The target is a polymerase nucleotidyl transferase domain-containing protein from Cyanophyceae.

Target sequence: MNIQKKSSNFIQQRLKLSPIDITNICEQWKIKKMSLFGSILREDFNHNSDIDILIQFAPYARQGLLTLAKLKHHLEDMTQRSVDIVVQESVENSENWIRKEEILNTAQIIYEQR

Starting antibody Fv, numbered sequentially along each chain: VH: EVQLQESGAELMKPGASVKISCKATGYTVTDYRLEWIKQRPGHSLEWIGEIYPYFNNTYYNEKVKGKVTFTADASSNTAYMQLSSLTSEDSAVYYCARRVFGLDYWGQGTTLTVSS VL: DIELTQSPATLSVTPGDSVSLSCRASQSIKDKLHWYQQKSHESPRLLIKYTSELQSGIPSRFSGSGSGTDFTLSINSVETEDFGVYFCQQSPKQPRTFGGGTKLDIK

In silico complex, binder last:
Amino acid sequence: MNIQKKSSNFIQQRLKLSPIDITNICEQWKIKKMSLFGSILREDFNHNSDIDILIQFAPYARQGLLTLAKLKHHLEDMTQRSVDIVVQESVENSENWIRKEEILNTAQIIYEQR
Amino acid sequence: EVQLQESGAELMKPGASVKISCKATGYTVTDYRLEWIKQRPGHSLEWIGEIYPYFNNTYYNEKVKGKVTFTADASSNTAYMQLSSLTSEDSAVYYCARRVFGLDYWGQGTTLTVSS
Amino acid sequence: DIELTQSPATLSVTPGDSVSLSCRASQSIKDKLHWYQQKSHESPRLLIKYTSELQSGIPSRFSGSGSGTDFTLSINSVETEDFGVYFCQQSPKQPRTFGGGTKLDIK
């Protein structure tokens, strides 16, 4: 059973993905949790801004460089913006604690499987 | 079970307006993008535009700006395309199609004939 | 606008033959290319999305390949129900243009 997290209206308008779009993407790519971070959450977001997405895959999900590239391309096609995907495990294991704290403390959950 | 049912064939005079409907069953029309496609005899498929009712967004091919208007009605689960100031160039089959990673379900098509 | 050029315009084959249909984009569209089949007097049907992802319910004799500007739809061992017109469509740039189509005819 999937639990969708409620996002604020201005974030949904910036993202241009309905709750159903988000659910479909997360089910197809076996995503346990999807969060937004970066400028999409701030006032400096504009028509040139990228969408920064933090993803945690389900424990049994197959991961790979091709899977991330395909997911990136699907999301870019649907949002009509450049998308930067960061895997949560990569951030948690990072030696760059400034970036780690910045991302993990500001990320806003938009989808979480229970 | 997903189906898109379009309104019936139309015979119109130049200068008139027409509204083609696309009723969705098996899903909620306001949750998904829906595109409108034109096919003239002897021509390929032409993208007219897209409505994303969840966000109340519409996108039109520049070639049809001012001629075409998309709407959707949640209570009837139906999308609409209105064409105005009809000319013979508007004679075609018009499709509605749902977009999820491609156009996965299509209406049966509405034949529009514009003649004097 | 991104132009999609399909070739050949018509392809005449015997059931059992294998064929390849070409779609070339005027600029890179990465993998954002989709294939549709339209049989006589019917609506188009989605076959392949994002270059190579087979749509649910489509026979495995259909496959897609390519990237950037050059894309191919392949049909391994054509069956009688496969005759019709095949269109490619790009999605990254509006208007989301279609190719001119390739008609697959029985010989």

Every structure and shift in binding described here is predicted, not measured.

## Round 1: light Ser52

Problem: In the computational model, does aspartate in place of light Ser52, in CDR-L2, tighten or loosen the complex?

Solution: It tightens the modelled complex, and this variant becomes the working design. Serine only grazes target Lys70, whereas aspartate forms a salt bridge with it, and light Glu53 now rests against the same lysine. The added charge pairing probably explains the gain.

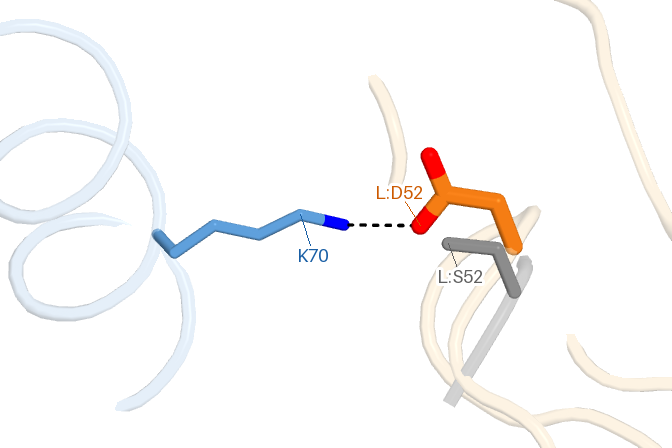
Aspartate (orange) in place of light Ser52 (gray), with target Lys70 in blue. These views use one predicted model apiece and draw its polar contacts as dashes; the text counts only contacts that most of the models share.

## Round 2: light Asp52

Problem: If the working design acquires asparagine in place of light Asp52, which way is binding expected to move?

Solution: Probably nowhere, so aspartate stays. The salt bridge to target Lys70 becomes a hydrogen bond, which suggests that a polar group reaching the lysine is enough, even without a charge.

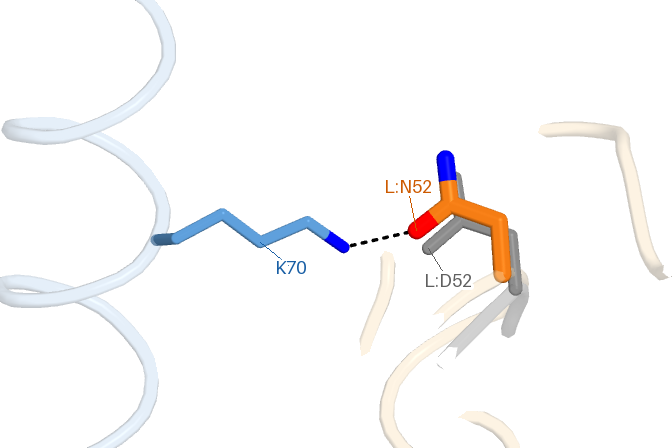
Asparagine in place of light Asp52, beside target Lys70.

## Round 3: heavy Tyr52

Problem: Does a variant with glutamate in place of heavy Tyr52, in CDR-H2, bind less or more avidly than the working design?

Solution: Far less avidly, by prediction. Tyrosine lies against target Ser18 and hydrogen-bonds to its backbone, its side chain and target Asp21. Glutamate might be repelled by that aspartate, but the variant cannot be placed reliably, so its contacts are unknown.

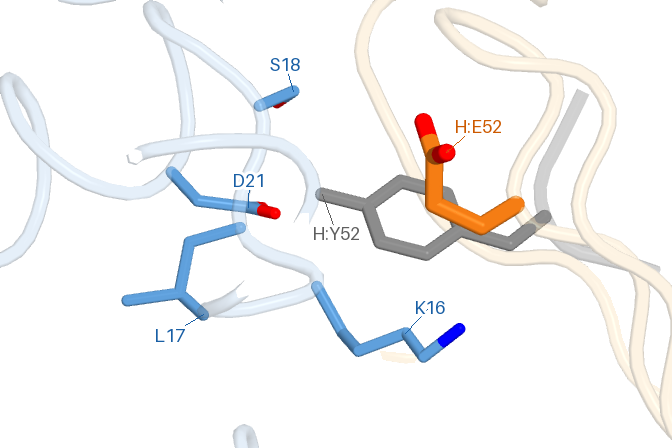
Glutamate in place of heavy Tyr52, with target Lys16, Leu17, Ser18 and Asp21.

## Round 4: heavy Phe101

Problem: Does proline in place of heavy Phe101, in CDR-H3, tighten or loosen the modelled complex?

Solution: It loosens it. Phenylalanine covers target Ile25, His74 and Met78, while proline reaches only His74, probably leaving hydrophobic surface bare. Light Pro92 gains contact with target Asp77, but light Lys30 loses target His73 and Glu76, and heavy Tyr54 loses a hydrogen bond to target Gln12.

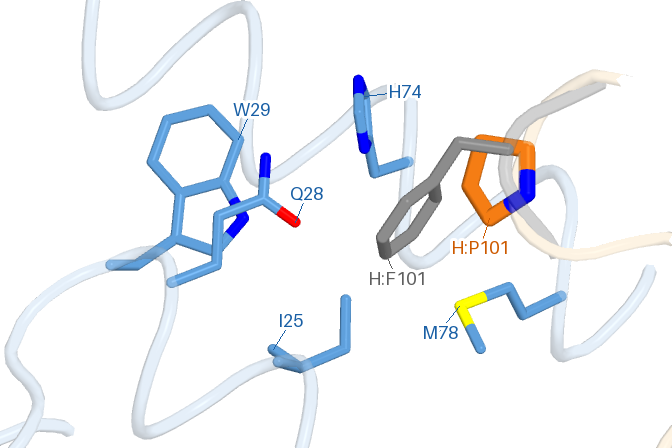
Proline in place of heavy Phe101, with target Ile25, His74 and Met78.

## Round 5: light Lys32

Problem: With tyrosine in place of light Lys32, in CDR-L1, which direction does predicted binding take?

Solution: It stays about flat, and lysine remains. Both side chains lean on target His73, and tyrosine trades the salt bridge with target Glu76 for a hydrogen bond. That seems an adequate substitute, even though light Lys30 slips off the histidine.

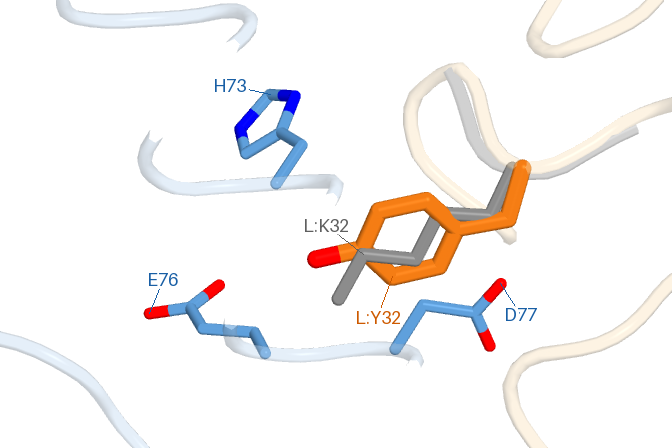
Tyrosine in place of light Lys32, with target His73, Glu76 and Asp77.

## Round 6: light Ser91

Problem: With arginine in place of light Ser91, in CDR-L3, is the target bound less or more avidly?

Solution: Less avidly, the model predicts. Serine hydrogen-bonds to target Asp77, which arginine hardly reaches despite its opposite charge. The long side chain may be unable to turn its charged end toward so close a partner.

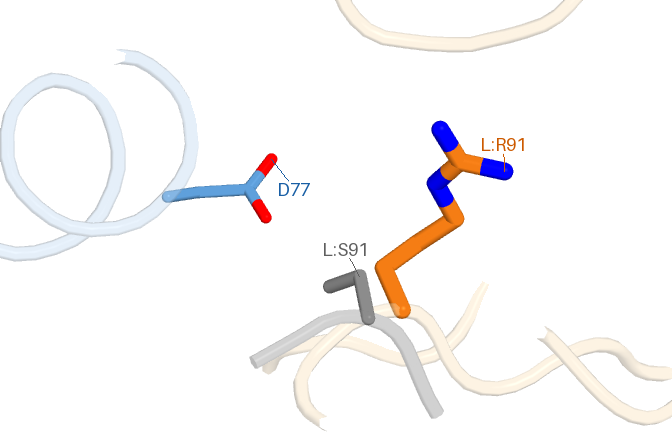
Arginine in place of light Ser91, beside target Asp77.

## Round 7: heavy Val100

Problem: In the model, does leucine in place of heavy Val100, in CDR-H3, tighten or loosen the complex?

Solution: It tightens the predicted complex, and leucine joins light Asp52 in the working design. Valine has no lasting contact with the target, whereas leucine settles against target Asn24. One extra carbon apparently supplies the reach needed to meet the helix.

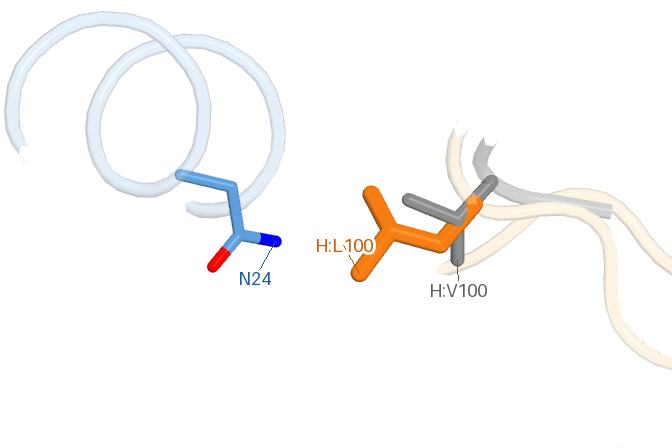
Leucine in place of heavy Val100, beside target Asn24.

## Round 8: heavy Asp31

Problem: Suppose the working design takes methionine in place of heavy Asp31, in CDR-H1. Where does computed binding go?

Solution: Probably nowhere, and aspartate stays. Either residue touches target Ile20 and hydrogen-bonds to target Ser18 through its own backbone, which needs no particular side chain. Methionine adds contact with target Pro19, to no evident benefit.

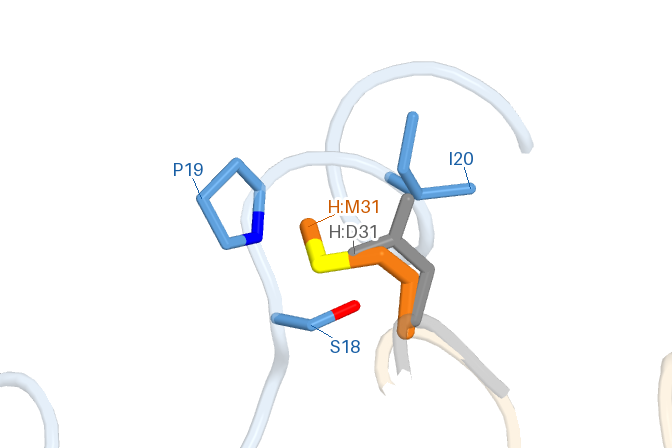
Methionine in place of heavy Asp31, with target Ser18, Pro19 and Ile20.

## Round 9: heavy Phe101

Problem: Now that heavy Leu100 is present, does proline in place of heavy Phe101 make the antibody bind less or more avidly?

Solution: Far less avidly, in the prediction. The ring now spans target Asn24, Ile25, Gln28, Trp29, His74 and Met78, and proline retains only His74. Heavy Leu100 also loses target Asn24. Heavy Arg99 gains a salt bridge to target Asp77 and a hydrogen bond to its backbone, apparently too little to replace such broad packing.

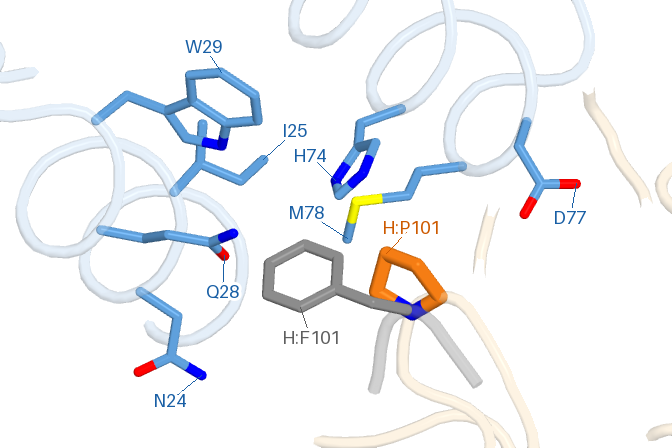
Proline in place of heavy Phe101, with target Asn24, Ile25, Gln28, Trp29, His74, Asp77 and Met78.

## Round 10: heavy Phe101

Problem: Does asparagine in place of heavy Phe101 tighten or loosen the computed complex?

Solution: It loosens it. Asparagine hydrogen-bonds to target Gln28 and His74 and still touches the latter, while heavy Arg99 gains a salt bridge to target Asp77. However, the ring's other packing disappears, as does the contact of heavy Leu100 with target Asn24. Polar bonds seem a poor exchange for hydrophobic bulk here.

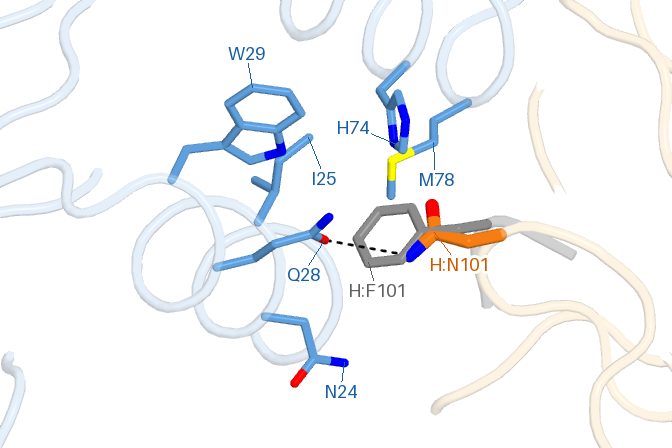
Asparagine in place of heavy Phe101, with target Asn24, Ile25, Gln28, Trp29, His74 and Met78.

## Round 11: light Glu53

Problem: If the working design acquires methionine in place of light Glu53, in CDR-L2, which way is binding predicted to move?

Solution: Downward, most likely. Glutamate makes a salt bridge with target Lys70 and a hydrogen bond with target His74. Methionine touches both, plus target Gln28 and Trp29, but makes neither bond, so polar pairing appears to matter more than coverage. Heavy Phe101 also loses target His74, and heavy Tyr52 a hydrogen bond to target Ser18.

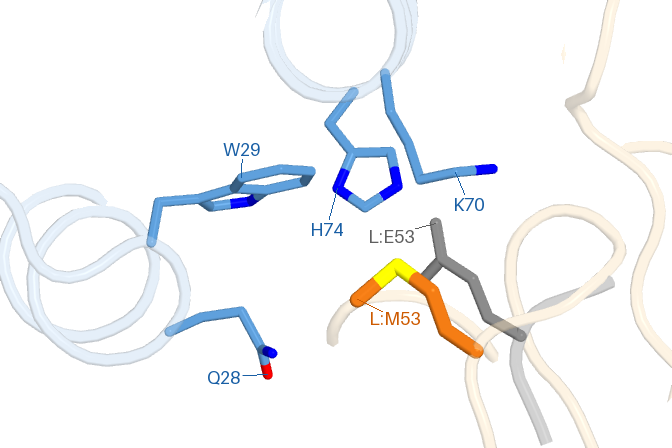
Methionine in place of light Glu53, with target Gln28, Trp29, Lys70 and His74.

## Round 12: light Tyr50

Problem: Does a variant with serine in place of light Tyr50, in CDR-L2, bind less or more avidly?

Solution: Far less avidly, as modelled. Tyrosine lies against target His74 and Asp77, hydrogen-bonds to that aspartate, and bonds through its backbone to target Lys70. Serine keeps a hydroxyl but seems too short, making no stable contact. Heavy Phe101 loses target Asn24 and Met78, and light Lys32 its salt bridge to target Glu76, although light Arg96 gains one to target Asp77.

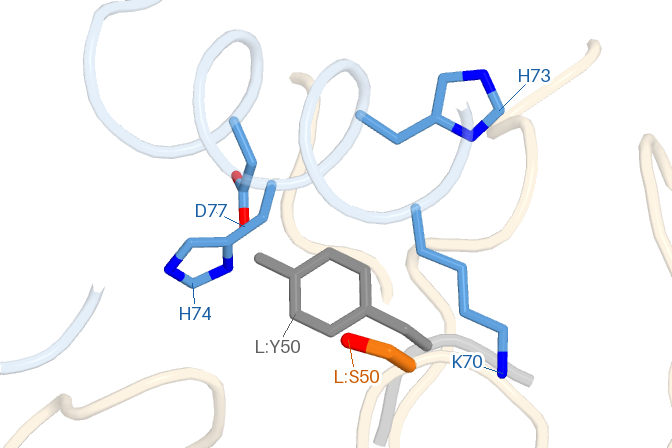
Serine in place of light Tyr50, with target Lys70, His73, His74 and Asp77.

## Round 13: heavy Tyr54

Problem: In the model, does lysine in place of heavy Tyr54, in CDR-H2, tighten or loosen the complex?

Solution: It loosens the modelled complex greatly. Both residues rest on target Ser18 and Pro19, and light Lys32 even gains a salt bridge to target Asp77, so the contacts do not explain the drop. Possibly a flat ring suits this surface better than a flexible, charged chain.

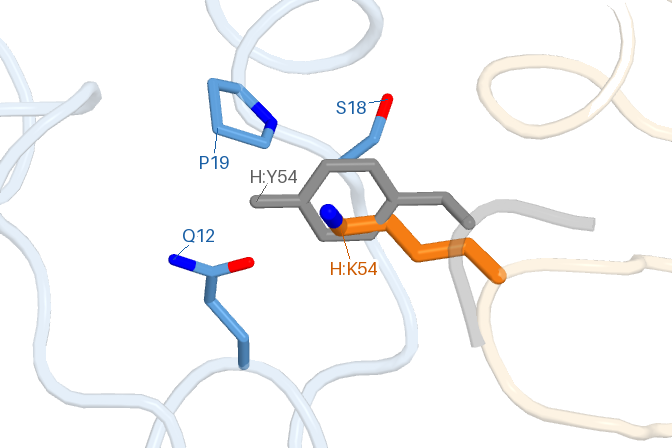
Lysine in place of heavy Tyr54, with target Gln12, Ser18 and Pro19.

## Round 14: heavy Phe55

Problem: Given aspartate in place of heavy Phe55, in CDR-H2, where is binding expected to head?

Solution: Downward, most likely. Phenylalanine spreads across target Gln12, Gln13, Lys16, Leu17 and Ser18. Aspartate touches only Lys16, forming no salt bridge, and heavy Tyr52 stops pressing on target Ser18. The lost coverage seems to outweigh new contacts of heavy Tyr54 with target Leu17 and light Lys32 with target Asp77.

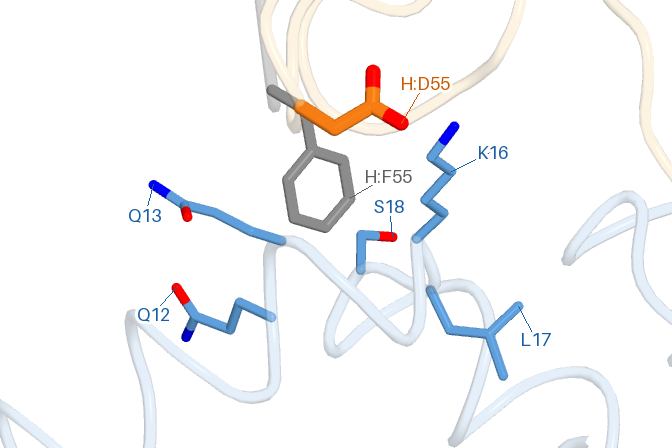
Aspartate in place of heavy Phe55, with target Gln12, Gln13, Lys16, Leu17 and Ser18.

## Round 15: heavy Asp31

Problem: With tyrosine in place of heavy Asp31, does the antibody bind less or more avidly?

Solution: About equally avidly, by prediction, so aspartate remains. The backbone hydrogen bond to target Ser18 and the contact with target Ile20 persist, and tyrosine adds packing against that serine. As with methionine, the side chain seems to matter little.

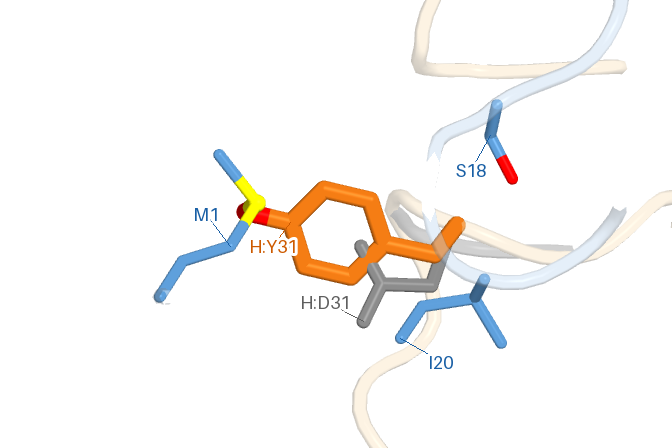
Tyrosine in place of heavy Asp31, with target Met1, Ser18 and Ile20.

## Round 16: heavy Tyr54

Problem: Does asparagine in place of heavy Tyr54 tighten or loosen the predicted complex?

Solution: It loosens it. Where tyrosine covers target Ser18 and Pro19, asparagine merely brushes the serine. Heavy Tyr52 and Phe55 also lose packing against target Ser18 and Gln13, respectively. Together with the lysine result, this suggests that the ring itself is valuable.

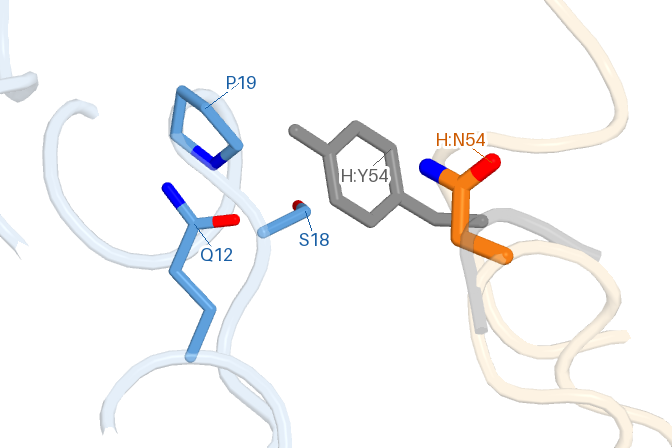
Asparagine in place of heavy Tyr54, with target Gln12, Ser18 and Pro19.

## Round 17: heavy Phe55

Problem: If the working design takes glutamine in place of heavy Phe55, which way does modelled binding move?

Solution: Most likely downward. Glutamine hydrogen-bonds to the backbone of target Gln12 but lies against only target Lys16. Heavy Tyr54 picks up target Leu17, while heavy Tyr52 loses packing and a hydrogen bond at target Ser18. Like aspartate, glutamine seems unable to replace the broad aromatic face.

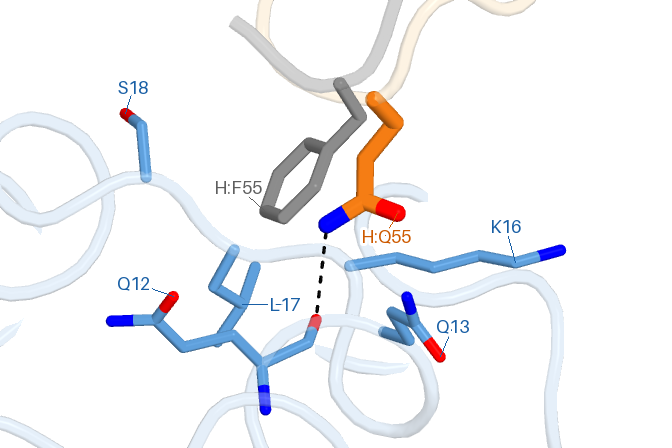
Glutamine in place of heavy Phe55, with target Gln12, Gln13, Lys16, Leu17 and Ser18.

## Round 18: light Lys30

Problem: Does a variant with serine in place of light Lys30, in CDR-L1, bind less or more avidly than the working design?

Solution: About equally avidly in the model, and lysine stays. Serine gives up the salt bridge to target Glu76 and only skims target His73. Those contacts may be dispensable because light Lys32 engages the same two residues.

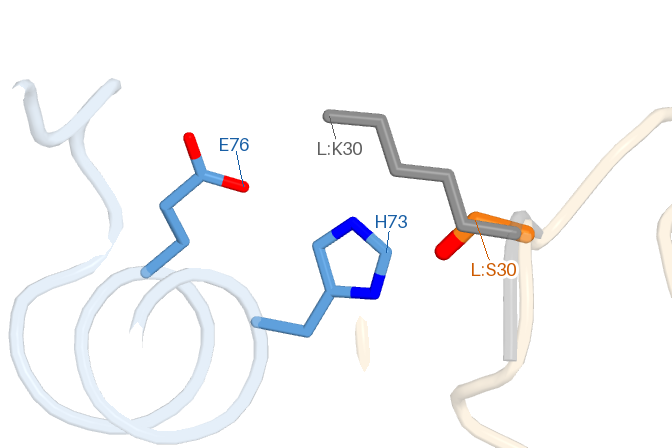
Serine in place of light Lys30, with target His73 and Glu76.

## The resulting design

The best design carries aspartate in place of light Ser52 and leucine in place of heavy Val100. It is predicted to bind better than the starting antibody, with moderate confidence in the modelled interface.

Final sequence: VH: EVQLQESGAELMKPGASVKISCKATGYTVTDYRLEWIKQRPGHSLEWIGEIYPYFNNTYYNEKVKGKVTFTADASSNTAYMQLSSLTSEDSAVYYCARRLFGLDYWGQGTTLTVSS VL: DIELTQSPATLSVTPGDSVSLSCRASQSIKDKLHWYQQKSHESPRLLIKYTDELQSGIPSRFSGSGSGTDFTLSINSVETEDFGVYFCQQSPKQPRTFGGGTKLDIK

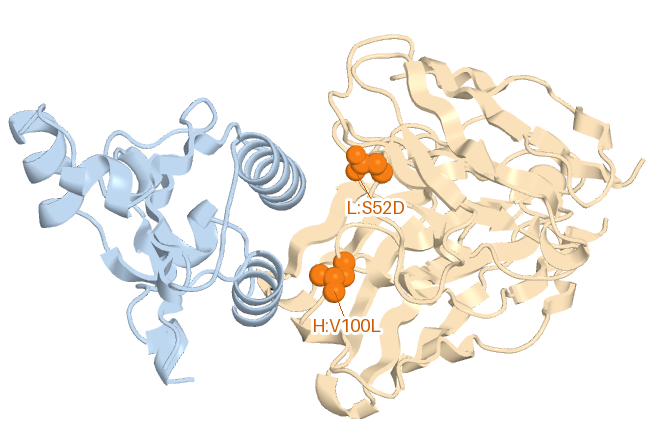
The whole final complex, with the target pale blue, the binder pale orange and the changed side chains as orange spheres.

## What the target favors

The predictions favor aromatic side chains at the main contacts: heavy Tyr52, Tyr54 and Phe55 around the stretch from target Gln12 to Asp21, heavy Phe101 over target Ile25, Trp29, His74 and Met78, and light Tyr50 against target His74 and Asp77. Every smaller, polar or charged replacement tried at these positions lowers predicted binding, even when new polar bonds appear.

Around these rings, the models prefer leucine at heavy 100 to reach target Asn24, aspartate or asparagine at light 52 and glutamate at light 53 to engage target Lys70, and a small hydrogen-bonding serine at light 91 for target Asp77. They disfavor trading those polar bonds for methionine's packing at light 53 or arginine's bulk at light 91. Heavy 31, light 30 and light 32 tolerate the changes tried, but show no predicted gain from them.